The target, an ArsR family transcriptional regulator from bacteria: MKIIEIMKVLGDENRLRILNLLYNSDLLCVCDIEEVLKLSQSNTSRHLNKLKILNLINSEKKAQWVYYNINRKKLEKYTFIGEILKNLNDEIFKKDVRNLKIYLKNKKKC

The starting binder, an antibody Fv: VH: QVQLVQSGAELKKPGASVKLSCKASGYTLTFLSSSWVKQATGQGLEWIGEILYQYGLTYYNEKFKGRATLTADKSTSTAYMELRSLRSEDSAVYFCARSRRFTAFEIWGTGTTVTVSS VL: DIQMTQSPSSLSASVGDRVTITCKASDHIKKNLAWYQQKPGQAPRLLISGASTLKTGVPSRFSGSGTGKDYTLTISSLQPEDFATYYCQQSAEDTTTFGGGTKVEIK

This is the structural model for those sequences.
Amino acid sequence: MKIIEIMKVLGDENRLRILNLLYNSDLLCVCDIEEVLKLSQSNTSRHLNKLKILNLINSEKKAQWVYYNINRKKLEKYTFIGEILKNLNDEIFKKDVRNLKIYLKNKKKC
Amino acid sequence: QVQLVQSGAELKKPGASVKLSCKASGYTLTFLSSSWVKQATGQGLEWIGEILYQYGLTYYNEKFKGRATLTADKSTSTAYMELRSLRSEDSAVYFCARSRRFTAFEIWGTGTTVTVSS
Amino acid sequence: DIQMTQSPSSLSASVGDRVTITCKASDHIKKNLAWYQQKPGQAPRLLISGASTLKTGVPSRFSGSGTGKDYTLTISSLQPEDFATYYCQQSAEDTTTFGGGTKVEIK
């Protein structure tokens, strides 16, 4: 996998926001990501697919829902990705994680 | 296998400060929140506060706000709690604990004993 | 802050007894409630999260229930290793509070 393709995928604010949520949590379904980030289902699914094609995230089906998590093995191999995620210090990323905490505390199920 | 390694016992005089540490071992790349919990001898559990490793977002029990300071070192996956202006009633075991979803504390350290005496 | 009133503060029971411990929150906590077991000289151990979800490895004789402000931990048939202190914990808002604890002693 070429590094330029990783950089192109990471060069989108909403994909970085999605990666940041998954980096700071366990499994999330598409509806969790939509609600926290206030993105449409189609927009969210498109970004998730781009991340999945590059193996930056994994998916797992539980009953009727698809859950996503960050691909920890990929981050271990390409340590610069983890460093980018650790340095997402802009207010939008902090707010996303704060909103995730609130969302998970009020969520009943996906 | 994840373990929380806490710093060693502390003996302090009234008015001093103490800074306790809590390092996760066996973690891969997951950054979680860390909470601190006080338990005086023969007493219940009292939550002090929580810090999110990545952003330093902090939440405090009002009782400890102003005396407790939670910090974290991203590079070592270590959380710290500093407690200032120590009094005899601060003598307790201090646990660190971690949560995967900001709710229940799934992983606990073994505790650090702080003794405050004249 | 949401306060947690845990009752009873202590109880005596025999092996095989059904034990019930309650926690009442001062405001609705939307099942953001956990139960912990603690033995002397040890850190607390998570039993139940989300009011009713057993942690992997916890015996099925432990169960949790409740909604709104009122929550219950039940031990269906008390075993010798269950003599301990039990705590509830709410995490519904930015701050967290524990109940006062329930010491379960052998009769």

The site was largely helical, comprising residues from N20 to L28 and a lysine-rich surface between R72 and K107. At the start, the heavy chain formed salt bridges with D26 and K101 and lay against F93, K94 and V97, while the light chain hydrogen-bonded to K105 and N106.

Binder residues carry the prefix H: (heavy) or L: (light), target residues carry none, and numbering is sequential along each chain. All structures and changes in binding were computed, and none was checked by experiment.

## Design 1

Compared with the starting binder, the first parent, the design carrying H:L29F and H:L57G showed a predicted loss of affinity. In CDR-H1, H:L29 had rested against L75, whereas H:L57 in CDR-H2 had only grazed K94 and R98. The ring may have fitted poorly, or glycine may have loosened its loop, but no reliable model of the complex emerged.

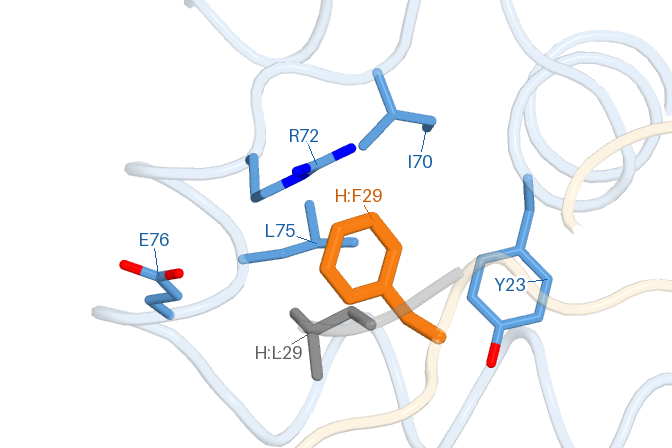
H:L29F near Y23, R72 and L75, with the old side chain gray, the new one orange and target residues blue. Here and below, any dashes link polar atoms that lie close in one sampled model; only those that persist from model to model count as bonds in the text.

## Design 2

When H:L32R, H:L57I, L:S91G and L:T96Y were introduced, predicted binding improved. Two positions without steady contacts found partners: H:R32 lay against Y23 and N24 and hydrogen-bonded to the Y23 backbone, and L:Y96 in CDR-L3 hydrogen-bonded to K105. Both longer side chains presumably bridged gaps. H:I57 settled against K94 and R98, and L:G91 kept the backbone bond that serine had made to K105. All four replacements passed into the new parent.

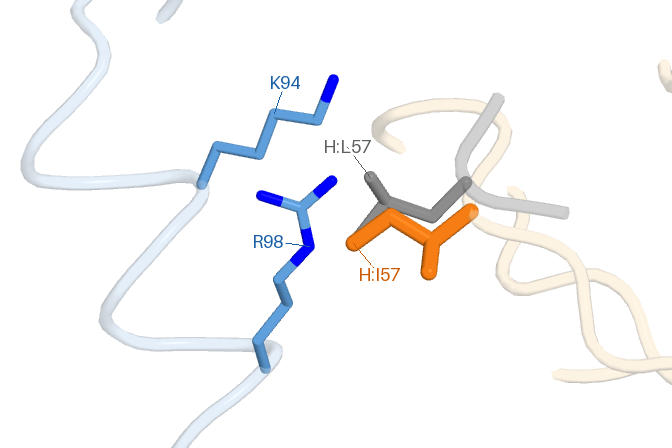
H:L57I beside K94 and R98.

## Design 3

Engineered into the parent, H:R32T, H:F102I and L:Y96R greatly loosened modelled binding. The complex could not be placed with confidence. The replacements removed the side chains bonded to Y23 and K105, along with the CDR-H3 ring that had covered L100, K101 and L104. An arginine near K105 may also have been repelled.

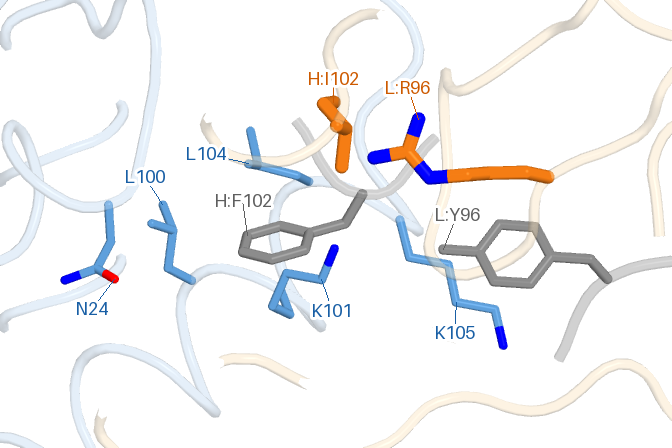
H:F102I and L:Y96R with L100, K101, L104 and K105.

## Design 4

With H:E50D, H:Y59F and L:G91E, the binder was predicted to rank far below the parent. In CDR-H2, H:E50 had paired with the charge of K101 while H:Y59 lay against the same lysine. The shorter aspartate may have fallen short, and glutamate may have crowded the space left by glycine, though no dependable structure showed either.

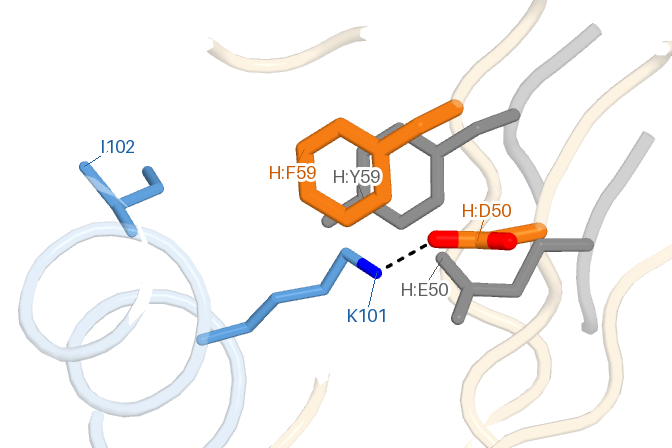
H:Y59F and H:E50D near K101 and I102.

## Design 5

The computed interaction between the target and the design with H:Y59R, L:G91Y and L:A92V suffered severely. Its binding geometry was uncertain. Arginine put a positive charge where a ring had flanked K101, and the light-chain replacements added bulk where L:G91 had bonded to K105 and L:A92 had brushed it. Repulsion and crowding were both plausible.

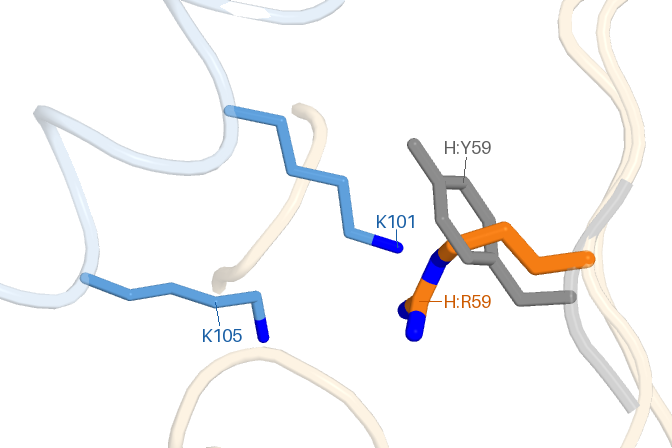
H:Y59R, overlaid on the parent's pose, with K101 and K105.

## Design 6

Following H:T30W and L:G91K, expected affinity decreased sharply from that of the parent. H:T30 had only skimmed S25 and D26, and L:G91 had held K105 through its backbone. Tryptophan may have been too large, or lysine unwelcome beside another lysine, but the model was too uncertain to tell.

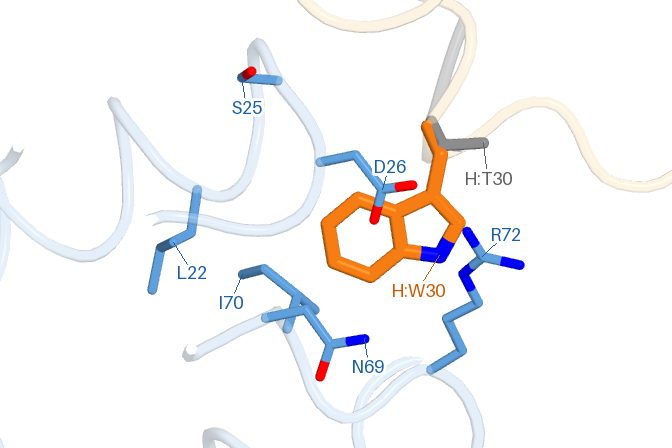
H:T30W, overlaid on the parent's pose, with S25, D26 and R72.

## Design 7

In comparison with the parent, the binder carrying H:F31M, L:N32K and L:D94L gained predicted affinity. L:L94 packed against K101 and bonded to it through the backbone, where aspartate had hardly made contact, suggesting that the lysine's hydrocarbon stem suited a nonpolar neighbor. In CDR-L1, L:K32 stayed against K105 but hydrogen-bonded to the backbone of K107 instead of K105. H:M31 lightly met Y23 and N24, where phenylalanine had lacked a steady partner. The three were carried forward together.

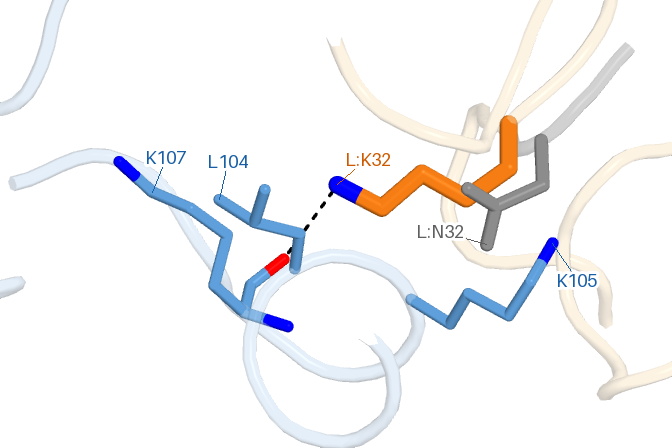
L:N32K with L104, K105 and K107.

## Design 8

When H:T103L was introduced, modelled binding improved. The CDR-H3 threonine had scarcely reached L104 and K105, whereas leucine lay against K105, probably burying more of its stem. This design became the parent.

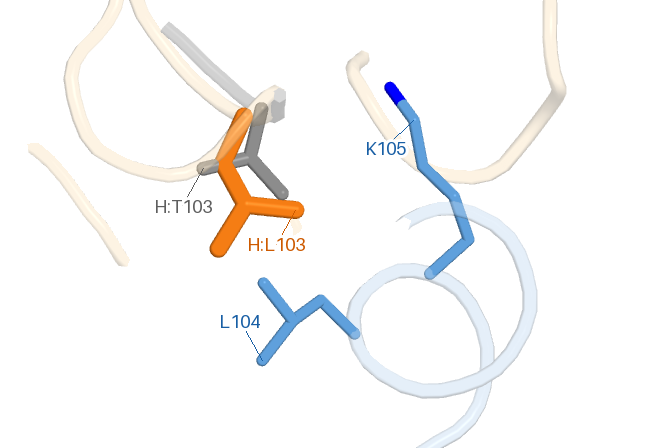
H:T103L beside L104 and K105.

## Design 9

Built into the parent, H:L29K, H:R100K and L:A92Q loosened predicted binding drastically. H:L29 had nestled against Y23 and L75, a setting unlikely to suit a charge. H:R100 had formed a salt bridge with D26, whose geometry lysine may not have matched, and L:A92 had been marginal to K105. Without a trustworthy pose, the cause remained open.

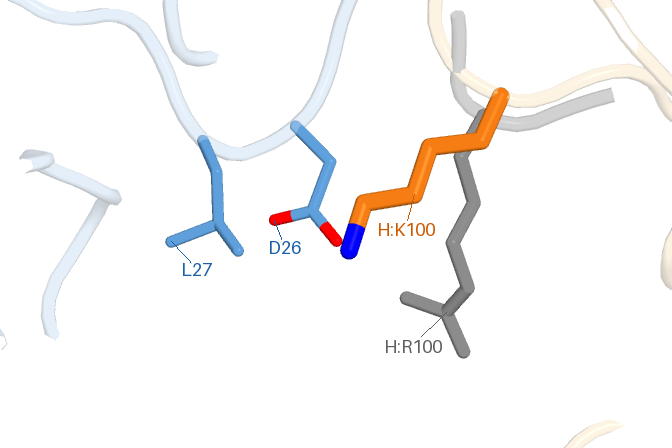
H:R100K, overlaid on the parent's pose, with D26 and L27.

## Design 10

With H:Q54N, the binder ranked alongside the parent in predicted affinity. The CDR-H2 glutamine had touched Y23 and hydrogen-bonded to N24 and the L85 backbone, while the shorter asparagine only just reached Y23 and N24. The contacts did not explain this tolerance, and the parent was kept.

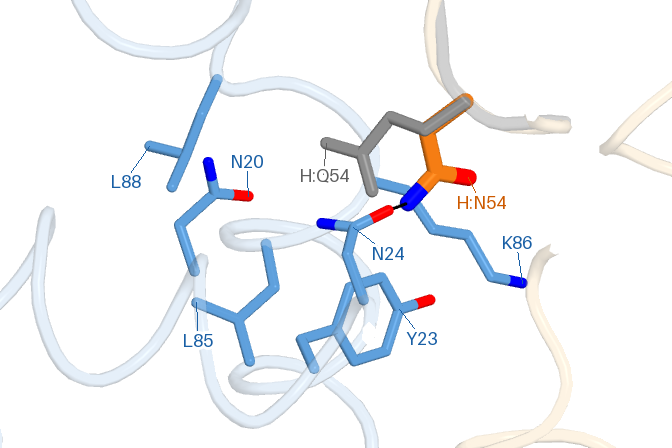
H:Q54N with Y23, N24 and L85.

## Design 11

The modelled interaction between the target and the design with H:Y55F and H:R101N benefited. H:F55 gave up hydrogen bonds to N20 and the L88 backbone but stayed against F93, K94 and V97. H:N101 kept the arginine's contacts with L27 and L104, added hydrogen bonds to D26, and removed a positive charge near K107, which probably relieved repulsion. The D26 salt bridge shifted from H:R100 to H:R98. Both replacements entered the parent.

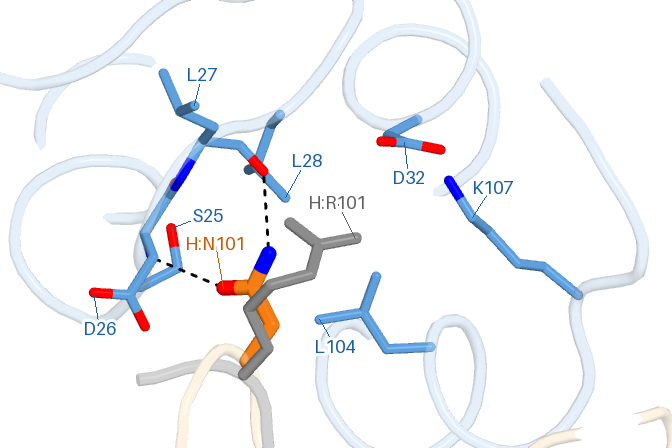
H:R101N with D26, L27, L104 and K107.

## Design 12

Following H:T28I, computed affinity decreased relative to the parent. Neither side chain made steady contact with the target. However, H:R32 lost its bonds to the Y23 and S25 backbones and H:R98 lost its salt bridge, suggesting an indirect effect through the shape of CDR-H1.

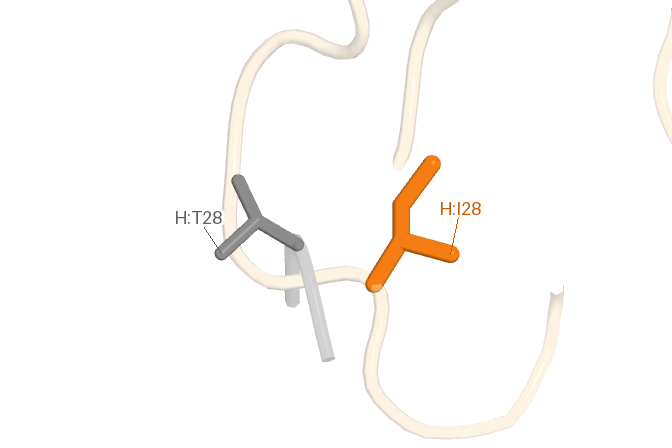
H:T28I, with no target residue close enough to be drawn.

## Design 13

The binder carrying H:R100I showed essentially no change in predicted affinity. Isoleucine lay against D26 as arginine had, without placing a like charge near K62. Any benefit may have been offset as H:R32 lost its bond to Y23 and leaned on S25. The replacement was not retained.

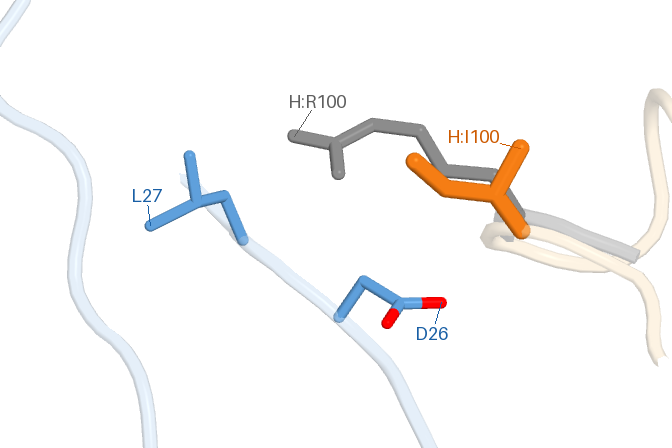
H:R100I beside D26 and L27.

## Design 14

When H:T30Q, L:K32D, L:G91E and L:E93D were introduced, predicted binding weakened. L:D32 lost the bond to K107 and most of the contact with K105, so reach may have mattered more than complementary charge. H:Q30 still met R72, and L:E91 and L:D93 preserved the backbone bonds to K105. New packing elsewhere, against V97 and I102, did not compensate.

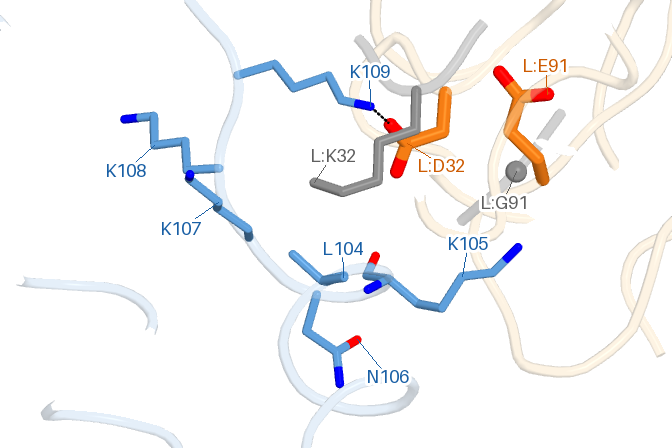
L:K32D and L:G91E with K105, N106 and K107.

## Design 15

Placed in the parent, L:G91S and L:Y96T loosened modelled binding. Both restored starting residues. Serine kept the backbone bond to K105, but threonine lost the tyrosine's hydrogen bond and packing there, making it the likelier cause. The salt bridge from H:R98 to D26 also disappeared.

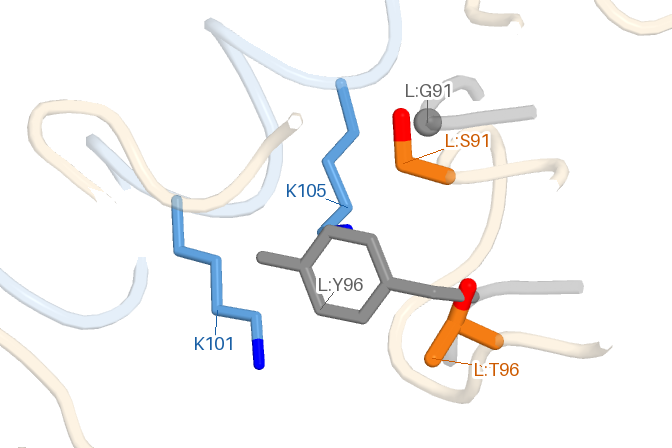
L:G91S and L:Y96T near K101 and K105.

## What the predictions favored

Design 11 was the best overall, with predicted binding far above that of the starting binder: VH: QVQLVQSGAELKKPGASVKLSCKASGYTLTMRSSSWVKQATGQGLEWIGEILYQFGITYYNEKFKGRATLTADKSTSTAYMELRSLRSEDSAVYFCARSRNFLAFEIWGTGTTVTVSS VL: DIQMTQSPSSLSASVGDRVTITCKASDHIKKKLAWYQQKPGQAPRLLISGASTLKTGVPSRFSGSGTGKDYTLTISSLQPEDFATYYCQQGAELTYTFGGGTKVEIK

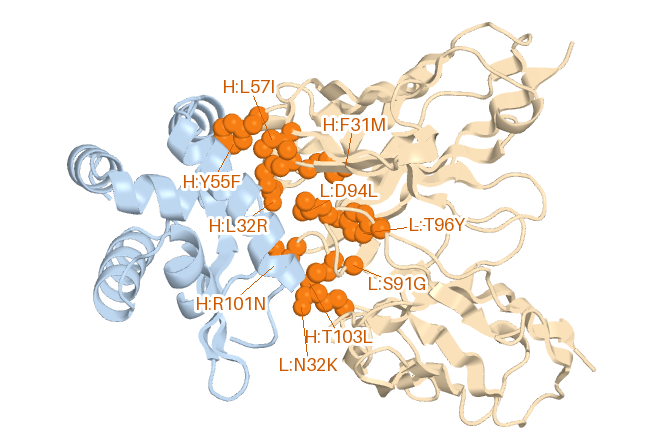
The final complex, with the target pale blue, the binder pale orange and side chains that differ from the start as orange spheres.

The predictions favored surrounding the target's lysines with packing and hydrogen bonds. K101 took a glutamate at H:50, rings at H:59 and H:102, and a leucine at L:94. K105 took a tyrosine at L:96, a long side chain at L:32 and backbone bonds from CDR-L3. Leucine at H:103 helped on its own, although its contact did not persist in the final model.

Elsewhere, the favored binder had arginine at H:32 for the Y23 and S25 backbones, H:R98 and a neutral polar residue at H:101 for D26, leucine at H:29 for L75, and hydrophobic side chains at H:55 and H:57 for the surface from F93 to R98.

The predictions disfavored shortening the side chains that reached K101 and K105, placing arginine at H:59 or L:96, replacing H:L29, and enlarging L:G91, though each was tried only alongside other replacements. Isoleucine at H:28 was disfavored by itself, despite making no steady contact with the target.